Client: The target is the flagellar biosynthesis protein FlgN: MLALNDILNKITEMLQTLSTILQTEQQLLIENSTTNQLNDIINKKNELLIQLKLLDEKRIKLNKQFNIQPPYIENSAIATHWQLITDKTKLLANINRDNGLIIQNRMNITQQTINYLKGLNSPAIYTNNGYQQTDVILSKRAKV

The starting design is a 78-residue minibinder: PTNDELIEALLKEVDDIFDKLSKKPGFTEKDIKKAEKRSVDLMEDIFGNKPIPPYKKLVYMDLFAEHLIEKIKEIKAQ

This is the structural model for those sequences.
């Protein structure tokens, strides 16, 4: 049980770090900050998700070894810790999904800019606000 | 070559396209538009159908667009 508690503590610490990373990622996406900063935070996120997966695989191995399973109701301290981990994971999965939607929207906007530069949309580009001039599309991109 | 190496090579080719244009006597707005289209065609040739994770694809598309826009601003300021 000490090994399981150690794994749950490590998972909790990594979820705290992941929360900071996801919030930073979201802010960088909204502020349209430098592409290098966004690439760096995305790489950190992916590394941390790999480490979390490896820790979770160790937890599952311990479950089999000791014939226990979540939600670990036989030990109230572990069960409480697991519930906190479960709740935190669900919250962070929602933030990660929101960030994925922002990424897709930005990809669409950048593709419109590239199409304009190619000459496909030389006249107005249609948006929810009606037609936009080509110059308006360029001004929506972060100034470089 | 990795995708990171390919984006670096693409940006260098865009640099070459606009450097040659800047040295052409009497280049016009039409010449600038040709350089823009050539740059986009090259990006599409390299990355257009590559299976790239969405977050990396966003990074590469933004790097390209930012670089090309900067080159356009530089040559129009001459």
């Amino acid at each position: 049980m000490l090994a399981l508690n150690d794994i749950l503590n490590k998972i909790t610490e990594m979820l705290q770090t992941l929360s900071t990373i996801l919030q930073t990622e979201q802010q960088l996406l909204i502020e349209n900050s430098t592409t290098n900063q966004l690439n760096d935070i995305i790489n950190k996120k992916n590394e941390l998700l790999i480490q979390l997966k490896l820790l979770d695989e160790k937890r599952i191995k311990l479950n089999k070894q000791f014939n226990i399973q979540p939600p670990y109701i036989e030990n109230s301290a572990i069960a409480t810790h697991w519930q906190l981990i479960t709740d935190k994971t669900k919250l962070l999965a929602n933030i990660n999904r929101d960030n994925g939607l922002i990424i897709q929207n930005r990809m669409n906007i950048t593709q419109q800019t590239i199409n304009y530069l190619k000459g496909l949309n030389s006249p107005a580009i249609y948006t929810n606000n009606g037609y936009q001039q080509t110059d308006v599309i360029l001004s929506k991109r972060a100034k470089v | 070559p990795t995708n990171d190496e390919l984006i670096e090579a693409l940006l260098k080719e865009v640099d070459d396209i606009f450097d040659k244009l800047s040295k052409k006597p009497g280049f016009t707005e039409k010449d600038i538009k040709k350089a823009e289209k050539r740059s986009v065609d090259l990006m599409e040739d390299i990355f257009g159908n590559k299976p790239i994770p969405p977050y990396k694809k966003l990074v590469y598309m933004d790097l390209f667009a930012e670089h090309l826009i900067e080159k356009i601003k530089e040559i129009k300021a001459q």

Where do they meet?

Consultant: The site is mostly helical. One stretch of the target supplies Thr35, Asn39, Ile42 and Asn46, and another runs from Ile103 to Lys118. The binder's third helix lies against both, while its second helix covers target Ile114, Leu117 and Lys118. All structures and binding effects here are computed predictions, not measurements.

Client: What does E36Q do in the binder's second helix?

Consultant: It is predicted to be helpful. Glu36 only grazes target Leu117, whereas Gln36 hydrogen-bonds to that residue's backbone. An amide can donate a hydrogen bond to a backbone carbonyl and a carboxylate cannot, which probably explains the gain. Although binder Met61 loses contact with target Met107, this mutant becomes the working design.

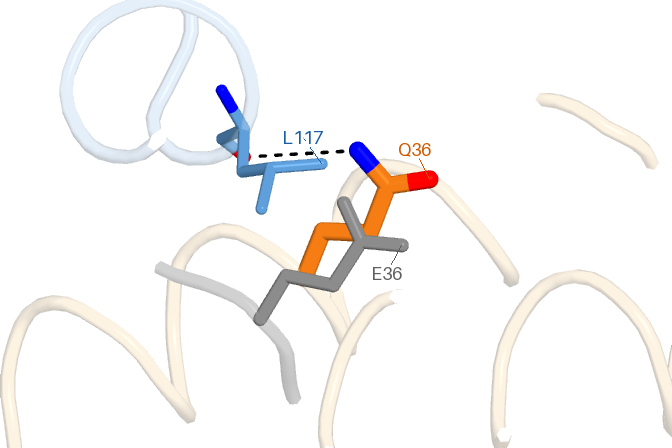
E36Q beside target Leu117, with the old side chain gray, the new one orange and the target's residues blue. Dashes in these pictures mark polar contacts in a single prediction; only those that persist from model to model count as bonds in the text.

Client: And D41L, on the same helix?

Consultant: The modelled interface neither improves nor deteriorates. Asp41 forms a salt bridge with target Lys118, which leucine hardly reaches. That bridge seems dispensable, but replacing it gains nothing, so Asp41 stays.

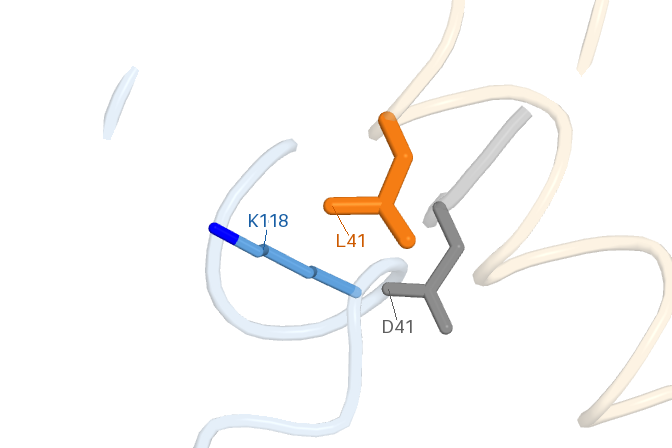
D41L next to target Lys118.

Client: How does D62Q fare in the third helix?

Consultant: It is superior by the score and is carried forward. Asp62 has a salt bridge to target Arg106 and a hydrogen bond to Thr110; Gln62 hydrogen-bonds to target Thr35 and Arg106. A neutral side chain may be cheaper to bury here. Elsewhere, binder Met61 regains target Met107, while binder Met43 loses target Ile114.

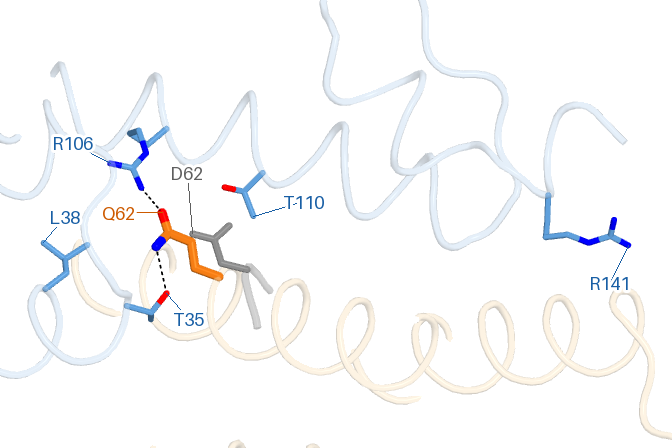
D62Q among target Thr35, Leu38, Arg106, Thr110 and Arg141.

Client: What about K57M, earlier in that helix?

Consultant: This one is predicted to be harmless, with no real benefit. Both side chains rest against target Met107, so lysine's hydrocarbon stem apparently does what methionine can. Binder Val59 picks up a contact with target Thr35, but the working design keeps Lys57.

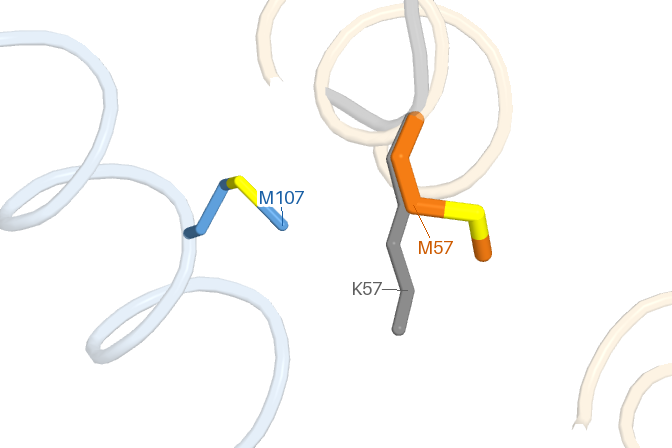
K57M against target Met107.

Client: What happens with K30E in the second helix?

Consultant: The modelled interface deteriorates sharply. Neither lysine nor glutamate holds a lasting contact with the target, yet the binder shifts position. The contacts don't explain this result. The charge reversal might disturb the binder's own electrostatics, and Lys30 is retained.

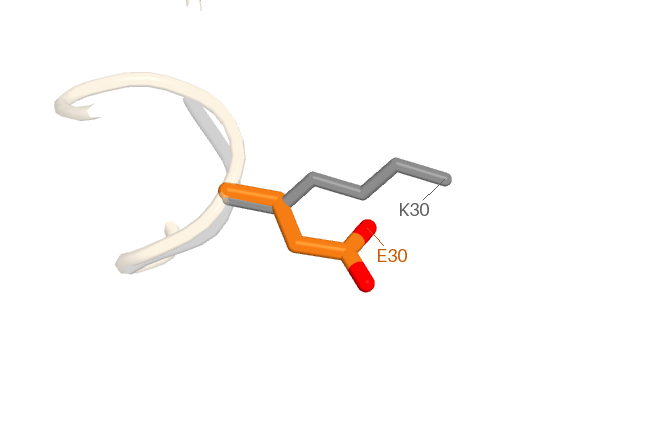
K30E, with the old binder laid onto the new pose and no target residue near enough to draw.

Client: Back at position 62, what does Q62L give?

Consultant: The modelled interface improves, and Leu62 joins the working design. Glutamine's hydrogen bonds to target Thr35 and Arg106 give way to leucine packing against Thr35. The order from aspartate to glutamine to leucine suggests that this spot rewards nonpolar surface despite its polar neighbours, perhaps because polar bonds here don't repay the cost of shedding water.

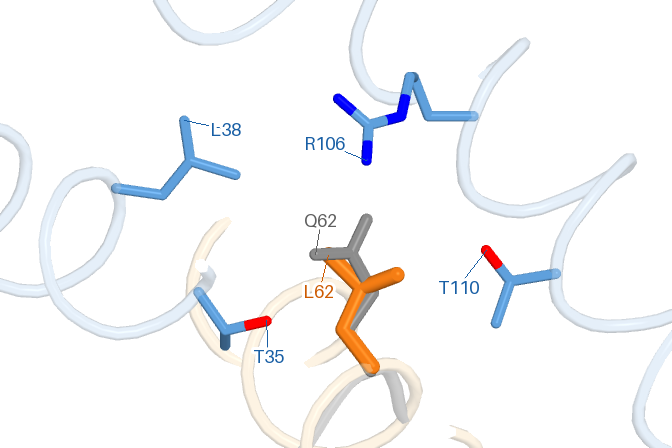
Q62L with target Thr35, Leu38, Arg106 and Thr110.

Client: And L58V, a turn away?

Consultant: That mutant is far inferior by the score. Leu58 nestles against target Ile103, Arg106 and Met107, and the shorter valine misses Arg106. More distant contacts go too: binder Val40 with target Ile114, binder Asp41 with target Lys118, and binder Ile69 with target Leu117. Leucine's reach probably helps seat the whole binder, so it stays.

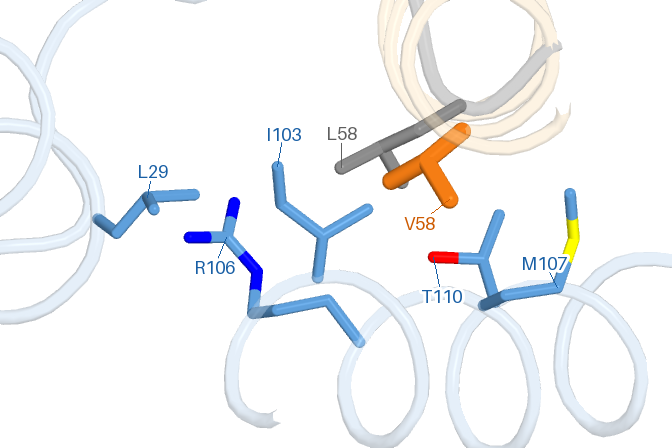
L58V amid target Leu29, Ile103, Arg106, Met107 and Thr110.

Client: How about L63Y, also in the third helix?

Consultant: The mutation is predicted to be helpful and is kept. Leu63 touches only target Thr35, while Tyr63 lies across Thr35 and Asn39 and hydrogen-bonds to Asn36. Binder Val59 also gains target Leu38, though binder Val40 loses target Leu117. Wider coverage of this target helix is a plausible reason for the gain.

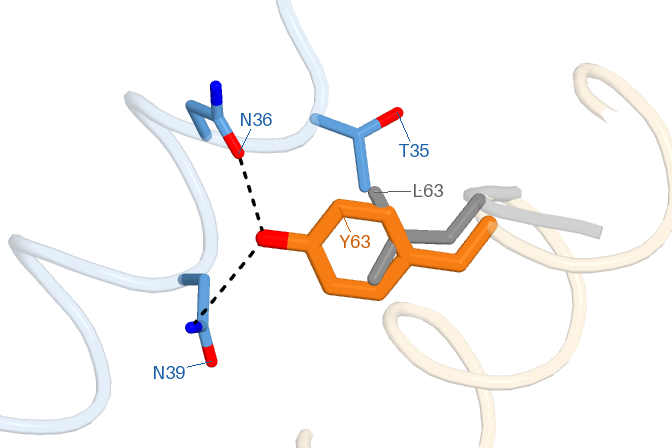
L63Y alongside target Thr35, Asn36 and Asn39.

Client: What does V40Y do in the second helix?

Consultant: It is predicted to be very harmful. Val40 fits against target Ile114 and Lys118, but with tyrosine the binder cannot be placed reliably, so there are no new contacts to read. The ring is probably too bulky for the gap between these helices. Val40 remains.

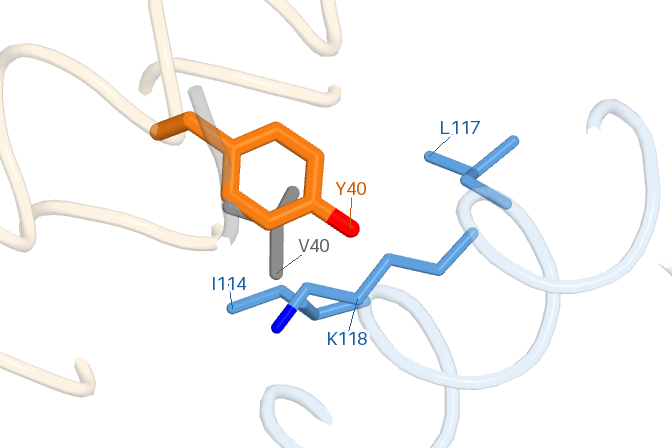
V40Y facing target Ile114, Leu117 and Lys118.

Client: And Y55D, near the start of the third helix?

Consultant: By the score it is superior, so Asp55 enters the working design. Tyr55 leans on target Ile42 and Asn46, with a hydrogen bond to the latter. Aspartate keeps Ile42, gives up Asn46 and forms a salt bridge with target Lys45, which seems to outweigh the nearby negative charge of target Glu25. In addition, binder Val40 recovers target Leu117, and binder Lys56 gains target Ile42.

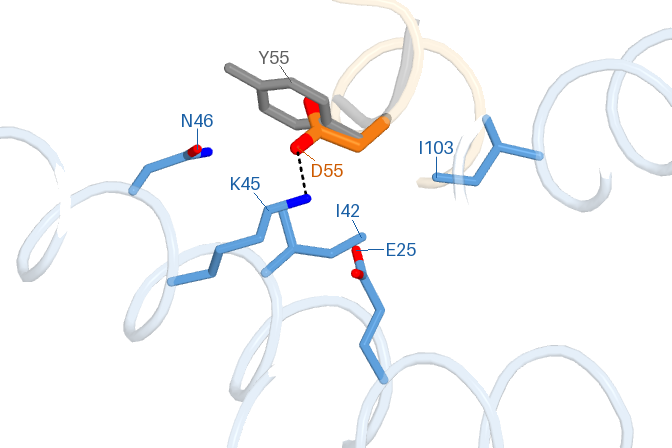
Y55D near target Glu25, Ile42, Lys45, Asn46 and Ile103.

Client: What comes of Y63M?

Consultant: It is about level by the score, and Tyr63 stays. Methionine keeps the packing against target Asn39 but lacks tyrosine's contact with Thr35 and hydrogen bond to Asn36. That bond therefore looks optional. Reaching Asn39, which leucine doesn't do, may matter more.

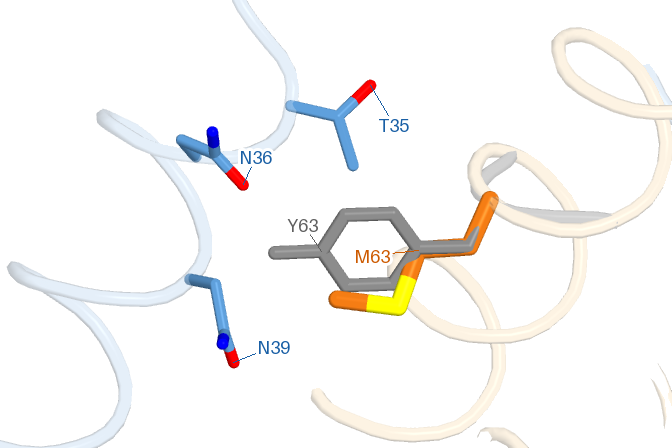
Y63M with target Thr35, Asn36 and Asn39.

Client: And Y63N?

Consultant: Here the modelled interface deteriorates severely, and the mutation is dropped. Where tyrosine spans target Thr35, Asn36 and Asn39, asparagine leaves the binder without a dependable placement. It is likely too short and polar to supply the packing that tyrosine, methionine or even leucine offers.

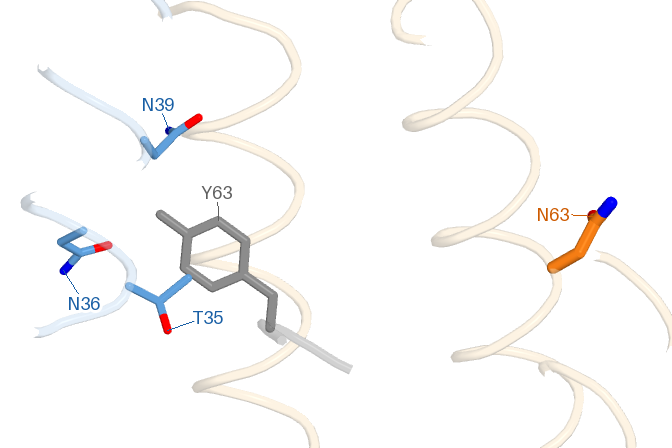
Y63N laid onto the earlier design's pose, by target Thr35, Asn36 and Asn39.

Client: How does E44Y do in the second helix?

Consultant: It is predicted to be harmless but no better, so Glu44 is kept. The salt bridge to target Lys118 is exchanged for a hydrogen bond to target Gln111. These may be of similar worth, or neither may count for much.

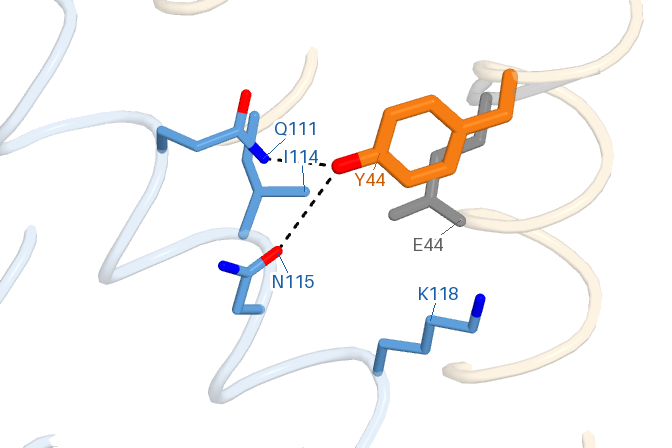
E44Y near target Gln111, Ile114, Asn115 and Lys118.

Client: What about V59L in the third helix?

Consultant: The modelled interface holds roughly steady. Val59 contacts target Leu38 and Asn39, and leucine extends this to Ile42. However, binder Lys56 loses its own contact with target Ile42 and its hydrogen bond to Asn39. Gain and loss appear to cancel, and Val59 stays.

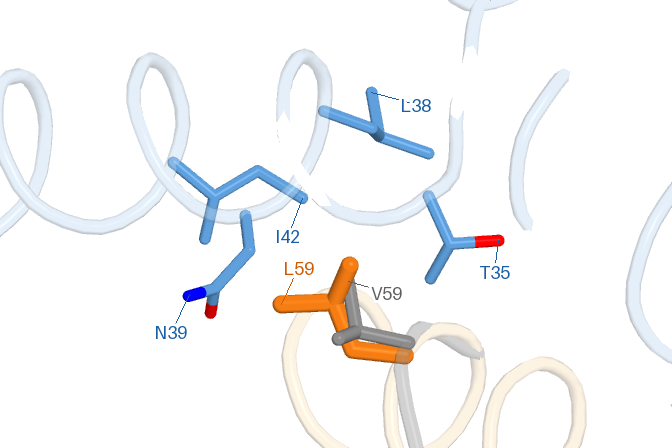
V59L against target Thr35, Leu38, Asn39 and Ile42.

Client: And A65V, further along that helix?

Consultant: That is predicted to be strongly harmful. Ala65 lightly brushes target Thr110, Ile114 and Leu117. Valine presses on Thr110 and the binder moves, separating its Asp41 from target Lys118 and its Ile69 from target Leu117. Alanine's sparse contacts probably mark a close approach with little spare room, and it is retained.

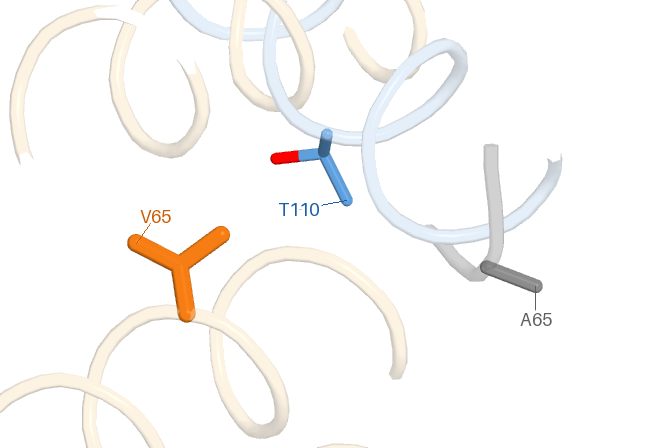
A65V at target Thr110, with the old binder laid onto the new pose.

Client: What does Y63Q do?

Consultant: By the score it is greatly inferior, so Tyr63 remains. Glutamine touches and hydrogen-bonds to target Thr35, but lacks tyrosine's hold on Asn36 and Asn39. The binder shifts, its Gln36 and Val40 lose target Leu117, and its Asp41 loses target Lys118. Since the similarly sized methionine is tolerated, polarity is the likely problem.

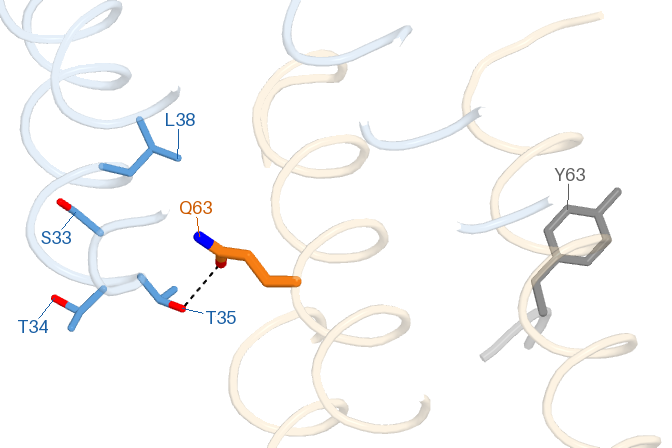
Y63Q by target Ser33, Thr34, Thr35 and Leu38, with the old binder laid onto the new pose.

Client: And D55K?

Consultant: The mutation is predicted to be highly harmful, and Asp55 stays. Aspartate pairs with target Lys45 and touches Ile42, whereas the lysine mutant has no trustworthy bound arrangement. Repulsion from Lys45 is a reasonable explanation, and nearby target Glu25 apparently cannot compensate.

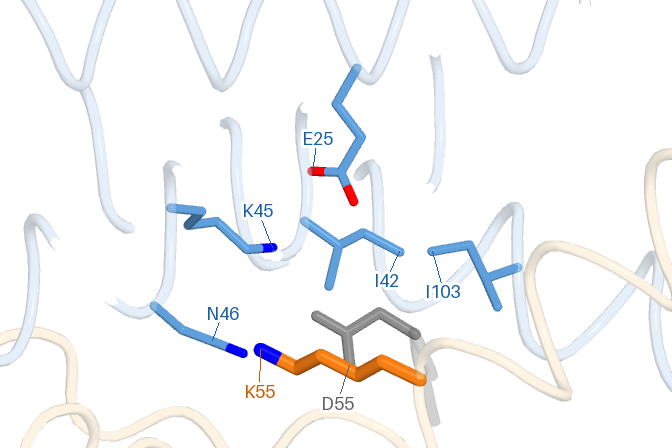
D55K near target Glu25, Ile42, Lys45, Asn46 and Ile103.

Client: Which design ranks highest overall?

Consultant: The one combining E36Q, Y55D, D62L and L63Y. It is far superior to the start by the score, and its interface is predicted with confidence.

Its sequence is: PTNDELIEALLKEVDDIFDKLSKKPGFTEKDIKKAQKRSVDLMEDIFGNKPIPPDKKLVYMLYFAEHLIEKIKEIKAQ

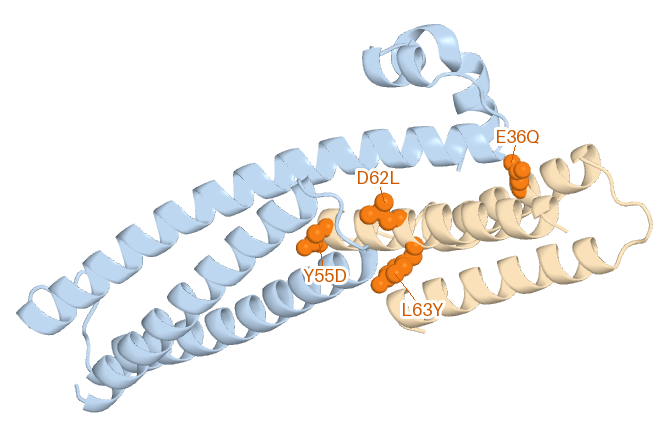
The whole final complex, with the target pale blue, the binder pale orange and the side chains that differ from the start as orange spheres.

Client: So what does this target want from a binder?

Consultant: The predictions favor a largely nonpolar face on the third helix. That means leucine at 58 to reach target Ile103, Arg106 and Met107, leucine at 62 against target Thr35 and Thr110, and tyrosine or methionine at 63 to reach target Asn39. Binder Met43, Met61, Phe64, Leu68 and Ile69 extend the packing over target Ile114 and Leu117, though no mutant tests them.

Around that face, the predictions favor aspartate at 55 opposite target Lys45, and a hydrogen-bond donor such as glutamine at 36 for the backbone of target Leu117. Binder positions 41, 44, 57 and 59 each tolerate the one alternative tried.

They disfavor added bulk at the binder's compact Val40 and Ala65, a shorter side chain at 58, polar amides at 63, a positive charge at 55 and, for reasons the contacts leave open, glutamate at 30.